Substitutions in a minibinder designed against a LiaF-like C-terminal domain-containing protein

The target was the cell wall-active antibiotics response LiaF-like C-terminal domain-containing protein from a Chloroflexota bacterium.

Target sequence: MEVDIDSMAAGWDLDLRNVNVRRLSVEGAVVDLKIQLPISAGETQVDVAAGVANVELVVPGGVSANIEIDSPLGSTQVDPNRFVETQEGFRSIRYSETGHRVDIDVEALSANVTVN

Starting binder sequence: SIAARYLREVYKDDPDLQRLIPVLFDLNDVLQEVGGDSEGFKKVEDMAAPYADLIARELGKFRAYRRANN

The predicted pose of the binder on its target:
């Protein structure tokens, strides 16, 4: 399943834990997005593009995440017991390419990203 | 990072971005205060509406910078 959201302002609280989603794309001038990511959907891609983005990602246990954040302004909060810093963002400590995984790309002028 | 380089190299020569940054901070502050409340998010929409075209242009410039530099 692929989902595209494009509006001037978007406020979404999505529970995808039991949804087979391959791609979610959210764009807007202001984006406020809370996502509980899929538990067993194989590979999921999430793309966010915004002027101002506030993004909360809930990564289920047993799911590998790779998170890229490109934003001149803003902050990122992650649990250091679950994620390690990479050159362009964060990745699960025990990242597995053969299990269920999520790939997240946040591109904004100002982004505040929380990863739980 | 590309974003950090963008601030160092582009911000000083972009008056539109210089004017927009305080607006981005104000929008973010209100967004954090409203905490997902639907009426509060309407306030954010109303604040952003006059700047929507400027935001789109400046985001587009940053996206183009990213493509050209990686």
């Amino acid at each position: 399943m692929e989902v595209d959201i494009d509006s001037m302002a978007a406020g979404w609280d999505l529970d995808l834990r039991n949804v087979n989603v391959r791609r979610l794309s959210v764009e807007g001038a202001v984006v406020d997005l809370k996502i509980q990511l899929p538990i067993s959907a194989g590979e999921t891609q999430v793309d966010v593009a915004a002027g101002v983005a506030n993004v909360e990602l809930v990564v289920p246990g047993g799911v590998s995440a790779n998170i890229e954040i490109d934003s001149p302004l803003g902050s990122t909060q992650v649990d250091p017991n679950r994620f390690v810093e990479t050159q362009e963002g964060f990745r699960s400590i025990r990242y597995s390419e053969t299990g269920h995984r999520v790939d997240i790309d946040v591109e904004a002028l100002s982004a505040n990203v929380t990863v739980n | 990072s590309i974003a950090a380089r963008y601030l160092r190299e582009v911000y000083k020569d972009d008056p539109d971005l210089q004017r927009l940054i305080p607006v981005l901070f104000d929008l973010n502050d209100v967004l954090q205060e409203v905490g997902g409340d639907s009426e509060g998010f309407k306030k954010v929409e109303d604040m952003a509406a006059p700047y929507a075209d400027l935001i789109a242009r400046e985001l587009g410039k940053f996206r183009a910078y990213r493509r050209a530099n990686n």

Every structure and binding outcome described here came from computational prediction, and none was measured.

The first step, E58R, gave a design predicted to bind more weakly than the starting sequence, which remained the parent for further substitutions. Both glutamate and arginine at this helix 3 position only grazed target Leu109. The direct contacts therefore did not explain the cost of reversing the charge.

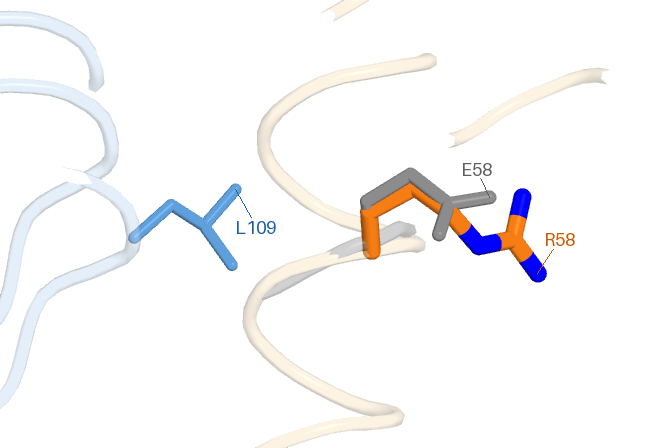
E58R beside target Leu109, with the old side chain in gray, the new one in orange and the target in blue. Here and below, any dashes link polar atoms that lie close in one sampled model; a bond that most other predictions lack is treated as absent in the text.

Step 2 combined A3L, F41Q and A49H, and was disfavored by the calculation. Binder Leu3 reached target Asp70, and His49 settled against target Met8. In helix 3, Phe41 had covered target Ala9, Ala10, Gly11, Val30 and Asp32, whereas Gln41 kept only Gly11, hydrogen bonding to its backbone. Uncovering this largely nonpolar strand surface may have outweighed the gains, although no substitution was tested separately.

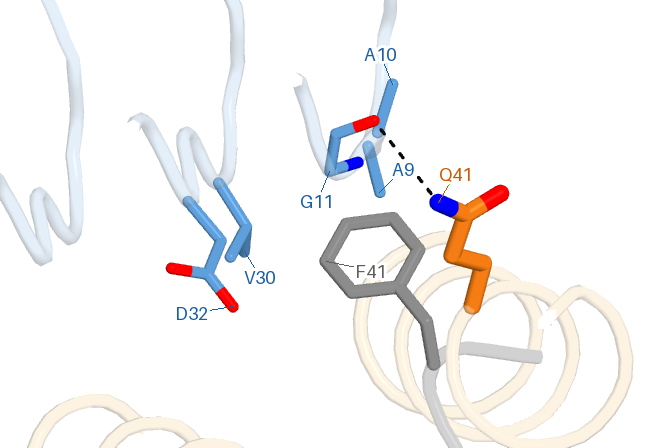
F41Q with target Ala9, Ala10, Gly11, Val30 and Asp32.

In step 3, L7R, V44S and L59F together left predicted binding about the same, and the parent was kept. Binder Phe59 extended the leucine's footprint on target Ala50, Ala108 and Leu109 to Ala49, Gly51 and Glu107. Meanwhile, binder Arg7 loosened the contact with target Pro72, and Ser44 gave up the one with target Val30. The gains and losses may have cancelled, or each may have mattered little.

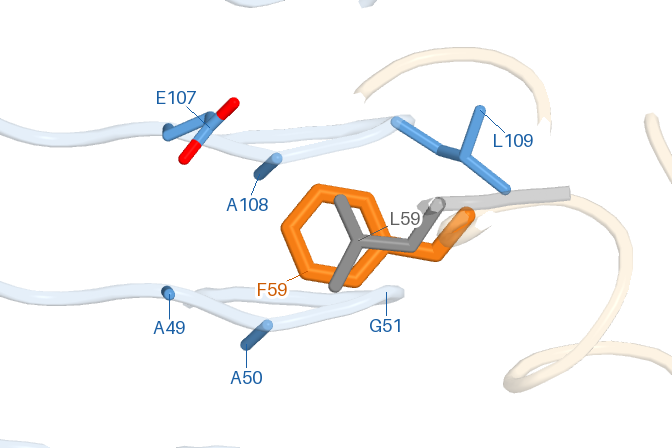
L59F with target Ala49 to Gly51 and Glu107 to Leu109.

Step 4 introduced I21V and G35A, and the design was predicted to bind more tightly. In helix 2, the smaller Val21 still lay against target Leu73. Binder Ala35 brushed target Asp32 and Asn54 from a loop position where glycine had made no lasting contact. Alanine may also have stiffened that loop, but the contacts changed too little to assign the benefit. Both substitutions entered the parent.

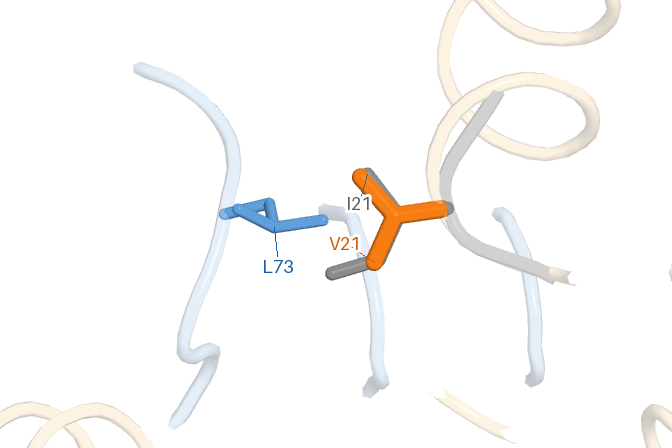
I21V beside target Leu73.

For I2E, L59F and F62W in step 5, the predicted effect was strongly negative. Binder Glu2 placed a negative charge near target Asp70, and Phe59 again widened its footprint. Binder Trp62 hydrogen bonded to the backbone of target Asp70 and Ala108 but no longer rested on Glu107, and binder Gln32 lost its hydrogen bond to target Asn54. Charge repulsion and the bulk of the indole were both plausible causes.

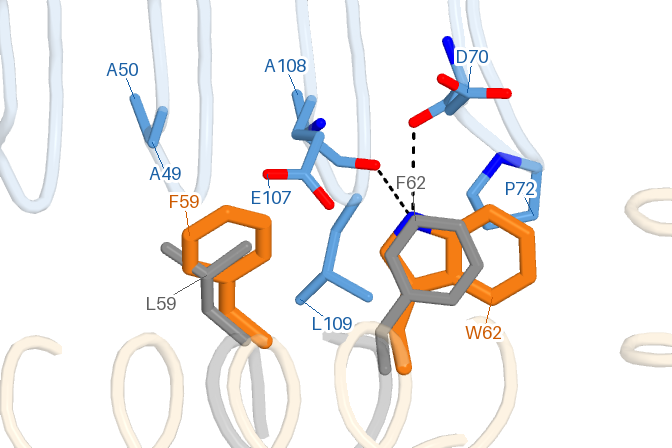
L59F and F62W with target Ala49, Ala50, Asp70, Pro72 and Glu107 to Leu109.

Step 6, comprising A3S, F41M and F62Y, was level with the parent by the score and was not carried forward. Binder Ser3 retained only target Pro72, Met41 only target Ala10 and Asp32, and Tyr62 only target Asp70 and Pro72. New packing elsewhere, including binder Tyr6 on target Pro72 and binder Leu27 on target Val30, may have compensated. Unlike the earlier glutamine, methionine also kept position 41 hydrophobic.

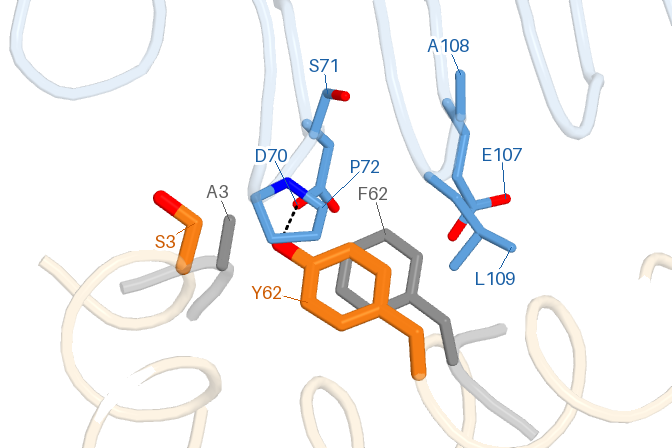
F62Y and A3S with target Asp70 to Pro72 and Glu107 to Leu109.

L27W, the only substitution in step 7, was predicted to bind much worse. Leu27 in helix 2 had sat against target Val52, while tryptophan lay on target Val30 instead. Nearby, binder Leu31 and Gln32 both lost their hold on target Asn54. The large ring probably did not fit between the helix and the target strands without disturbing its neighbors.

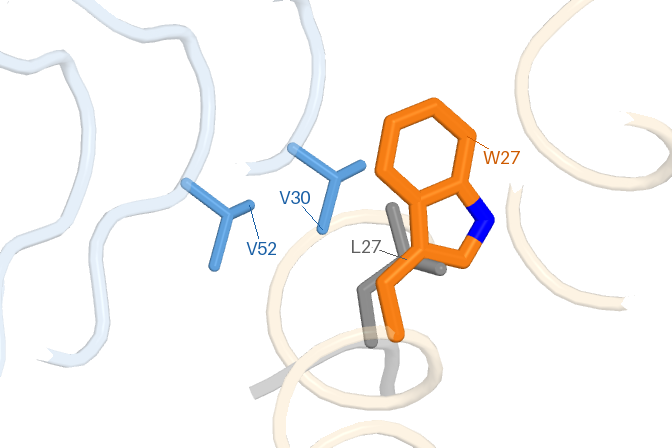
L27W with target Val30 and Val52.

Step 8 made A35E, F62Y and R63N, a combination far inferior by the score. Binder Arg63 had formed salt bridges with target Glu27 and Glu107, but the short, neutral asparagine scarcely reached Glu107. Binder Glu35 made no stable contact, and Tyr62 hydrogen bonded to target Asp70. Since Tyr62 had been tolerated in step 6, suspicion fell on the lost salt bridges or on the added acid in a loop near target Asp32.

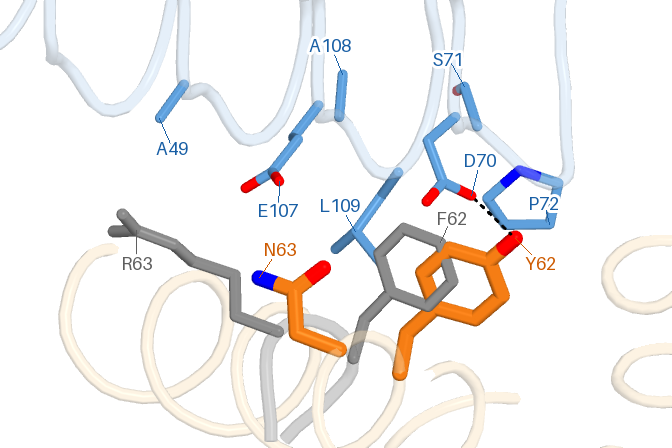
F62Y and R63N with target Ala49, Asp70 to Pro72 and Glu107 to Leu109.

In step 9, A48P was strongly disfavored by the calculation. Binder Ala48 had made only glancing contact with target Val30, and the variant could not be placed reliably on the target. Proline lacks the backbone amide hydrogen that a helix needs, so the likely cause was distortion of helix 3, which carried much of the interface.

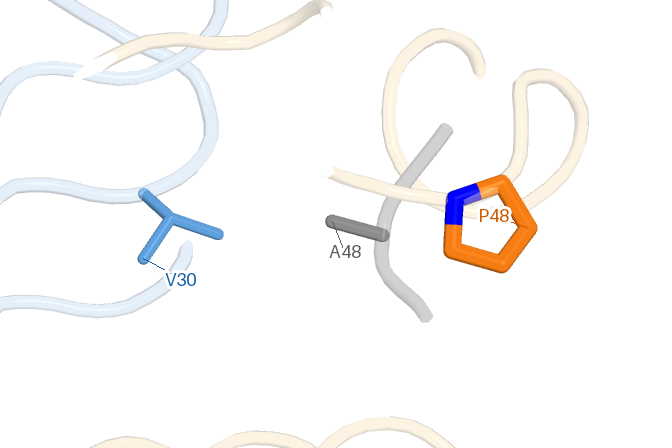
A48P near target Val30, with the variant superimposed on the parent's pose.

Step 10 brought D29S, M47R and A52L, whose joint predicted effect was positive. Binder positions 29 and 47 had no persistent target contact before or after, and Leu52 met target Met8 as alanine had. Elsewhere, binder Asn28 gained hydrogen bonds to target Ser110 and binder Leu31 gained target Val52, though some contacts lapsed, including binder Gln32 with target Asn54. Helix 2 may have seated better, but no single substitution could be credited. All three were carried forward.

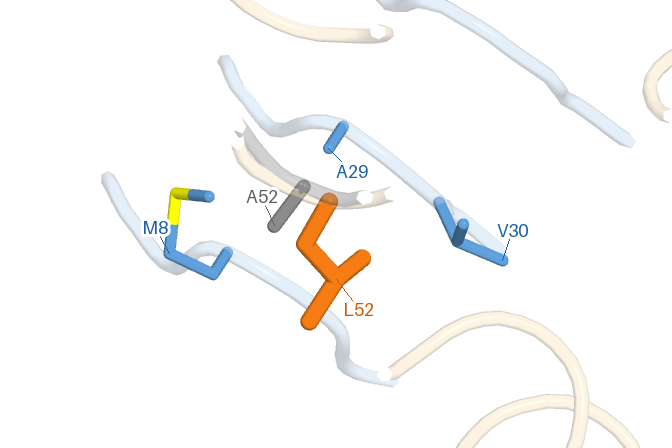
A52L with target Met8, Ala29 and Val30.

With V34R in step 11, the design was predicted to bind more weakly than the new parent. Arginine at the end of helix 2 only skimmed target Asp32, as valine had, and formed no salt bridge. The backbone hydrogen bond from binder Gly36 to that aspartate disappeared, as did the contact of binder Leu31 with target Val52. These indirect losses may have accounted for the decline.

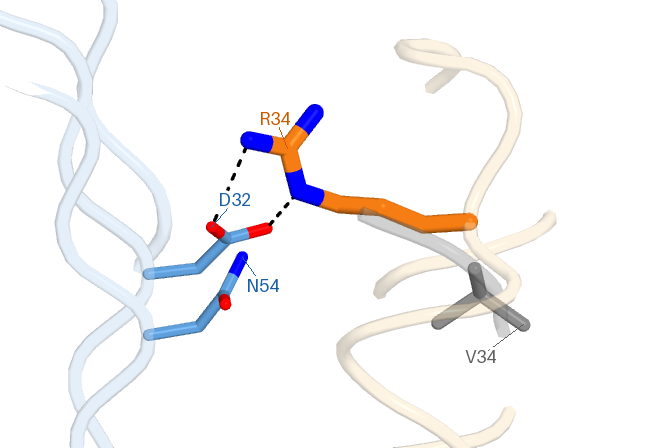
V34R with target Asp32 and Asn54.

Step 12 tested L59F alone, and the predicted effect was neutral, so leucine stayed. The ring added target Ala49, Glu107 and Ala108 to the leucine's partners, but binder Leu31 lost target Val52 and Ala53, and binder Gly36 lost its hydrogen bond to target Asp32. A broader local footprint thus brought no net gain. The result also suggested that the large penalty in step 5 involved I2E or F62W.

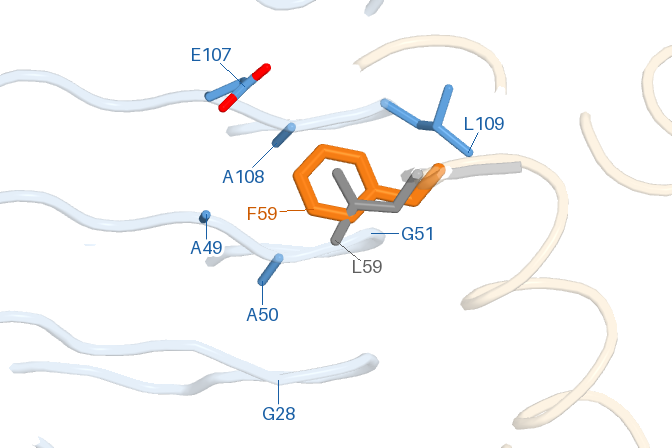
L59F with target Gly28, Ala49 to Gly51 and Glu107 to Leu109.

A3G, in step 13, was favored by the calculation and joined the parent. In helix 1, Ala3 had rested on target Pro72, whereas Gly3 formed a backbone hydrogen bond to target Asp70. Removing the methyl group probably let the main chain approach the aspartate. The gain came despite lost packing of binder Leu52, Leu59 and Phe62 on target Met8, Leu109 and Asp70, respectively.

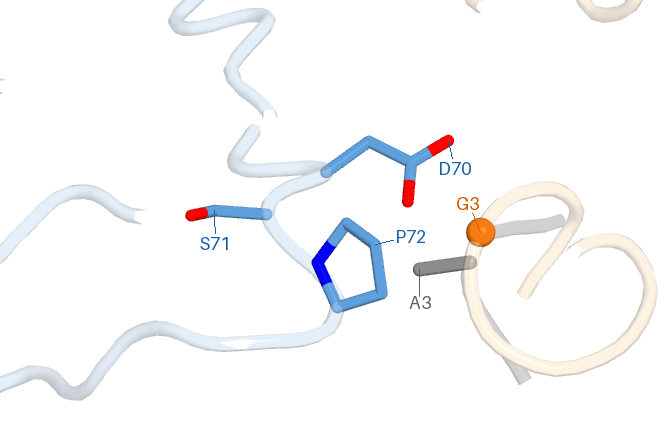
A3G with target Asp70, Ser71 and Pro72.

Step 14, A48S, was predicted to bind about as well as the parent and was not retained. Serine, like alanine, lay at the fringe of target Val30, while binder Leu52 picked up target Met8 and Ala9. Tolerance of a small polar residue here supported the view that proline had acted through the backbone.

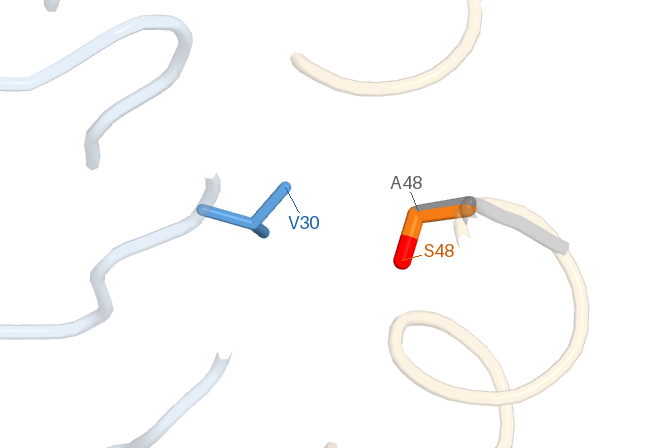
A48S beside target Val30.

In step 15, L7M made no appreciable difference to the score, and the parent was unchanged. Methionine lay against target Pro72 and Leu73 just as leucine had. This nonpolar target loop appeared to accept either of two hydrophobic side chains of similar size.

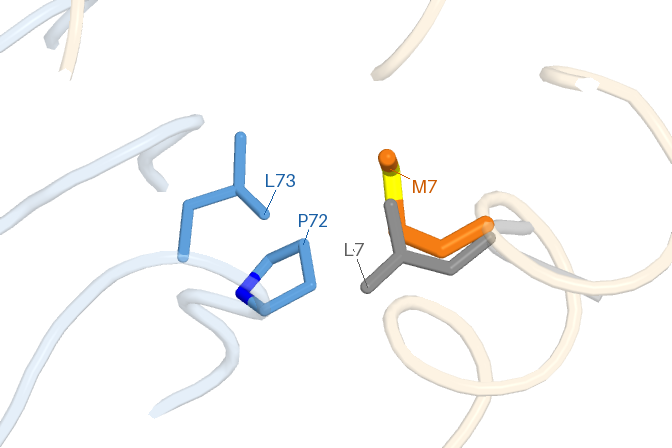
L7M with target Pro72 and Leu73.

Step 16 paired F25L with Q32N and was neither favored nor disfavored, so neither was kept. Binder position 25 remained marginal to target Leu73. The shorter Asn32 drew back from target Asn112, on which glutamine had rested, while binder Ala35 moved onto target Asn54. These small exchanges were consistent with a minor role for both helix 2 positions.

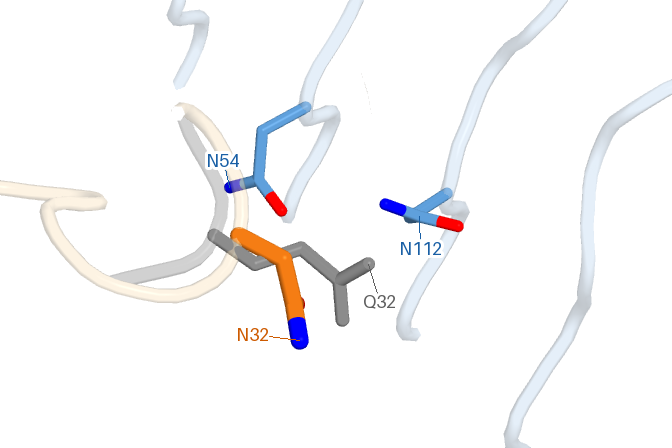
Q32N with target Asn54 and Asn112.

The step 17 design, carrying L31I, F62M and R66E, was predicted to bind far more weakly. Binder Arg66 had formed salt bridges with target Asp70 and Glu107, and Glu66 instead set a like charge beside both. Binder Ile31 lost target Val52 and Ala53, whereas Met62 kept the phenylalanine's partners. Repulsion at the acidic patch was the most natural explanation, although the branched isoleucine and a lost hydrogen bond between binder Asn28 and target Ser110 could have contributed.

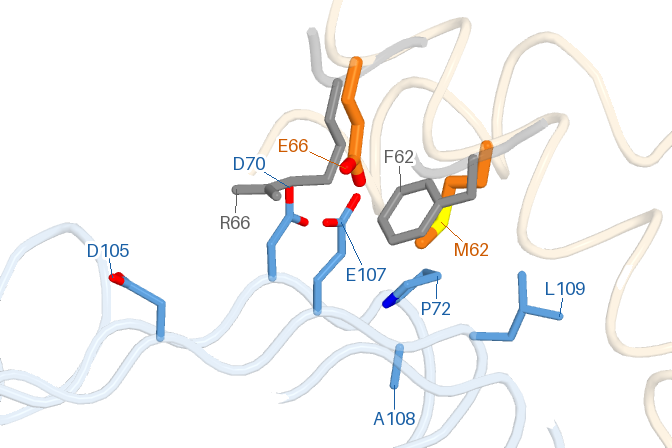
F62M and R66E with target Asp70, Pro72, Asp105 and Glu107 to Leu109.

A56M and L59Y together, in step 18, were inferior by the score. Binder Met56 reached target Ala29 as well as Met8, and Tyr59 spread widely and hydrogen bonded to target Glu107. However, binder Arg63 lost its salt bridge to that glutamate and its contact with target Ala49. Because phenylalanine at position 59 had been neutral, the tyrosine hydroxyl may have competed with the arginine, though an effect of Met56 was not excluded.

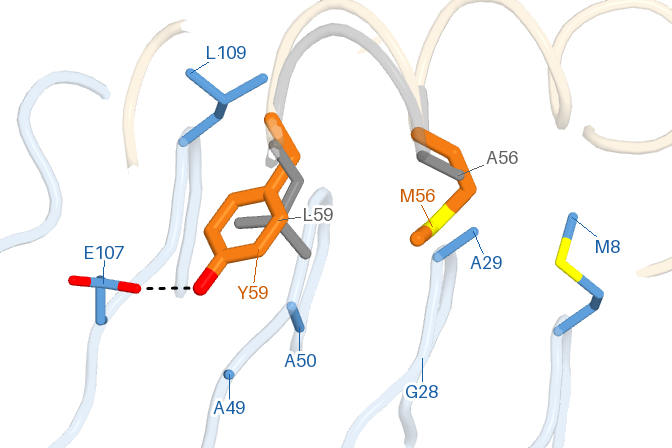
L59Y and A56M with target Met8, Gly28, Ala29, Ala49, Ala50, Glu107 and Leu109.

Step 19 introduced G3K and D53L, with a large negative predicted effect. Binder Lys3 leaned on target Pro72 and gave up the backbone hydrogen bond to target Asp70 without forming a salt bridge in return. Binder Leu7 also lost target Leu73, while position 53 stayed at the edge of target Met8. A long side chain at position 3 probably displaced helix 1, but the two substitutions were not separated.

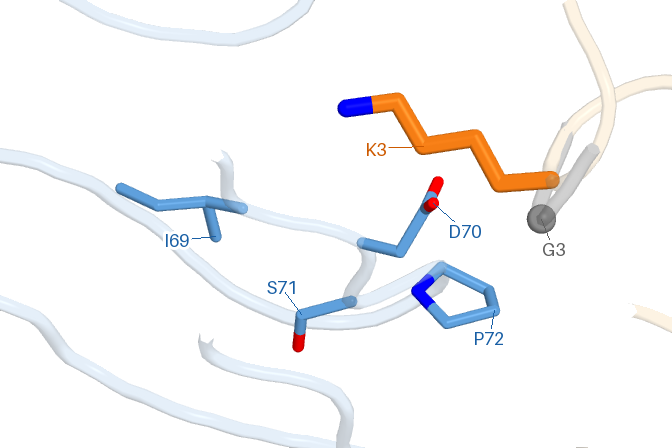
G3K with target Ile69, Asp70, Ser71 and Pro72.

The best design was therefore the parent established in step 13, which carried A3G, I21V, D29S, G35A, M47R and A52L. It was far superior to the starting design by the score, and its interface was predicted with confidence.

Final binder sequence: SIGARYLREVYKDDPDLQRLVPVLFDLNSVLQEVAGDSEGFKKVEDRAAPYLDLIARELGKFRAYRRANN

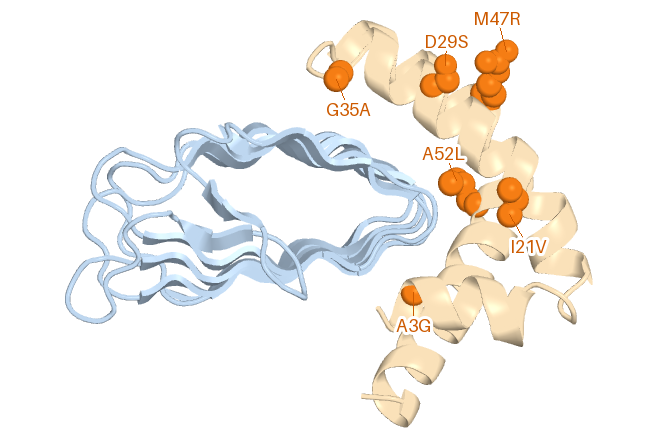
The final complex, with the target in pale blue, the binder in pale orange and the side chains that differ from the start as orange spheres.

Overall, the predictions favored a binder that covered the target's nonpolar strands and loops with moderately sized hydrophobic side chains. Binder Leu24, Leu27 and Leu31 gathered around target Val52, binder Ile55 and Leu59 covered target Ala29, Ala50 and Gly51, and binder Leu7, Val21 and Phe62 met the target loop at Pro72 and Leu73. Binder Phe41 spanned target Ala9, Ala10, Val30 and Asp32. Methionine at position 7 and phenylalanine at 59 were tolerated without benefit, as were methionine at 41 and tyrosine at 62 within one combination.

Around this core, the calculation favored designs with arginines at binder positions 63 and 66, facing the acidic patch of target Glu27, Asp70 and Glu107, and with glycine at position 3, whose backbone bonded to target Asp70. Binder Asn28 supplied hydrogen bonds to target Ser110 and Asn112, and binder Gly36 to target Asp32, although neither was varied. The predictions argued directly against tryptophan at binder position 27, proline at 48, and arginine at 34 or 58. Less certainly, because these came in combinations, they argued against acids near the target's carboxylates, large residues at position 3, glutamine at 41, and substitutions that broke the arginine salt bridges.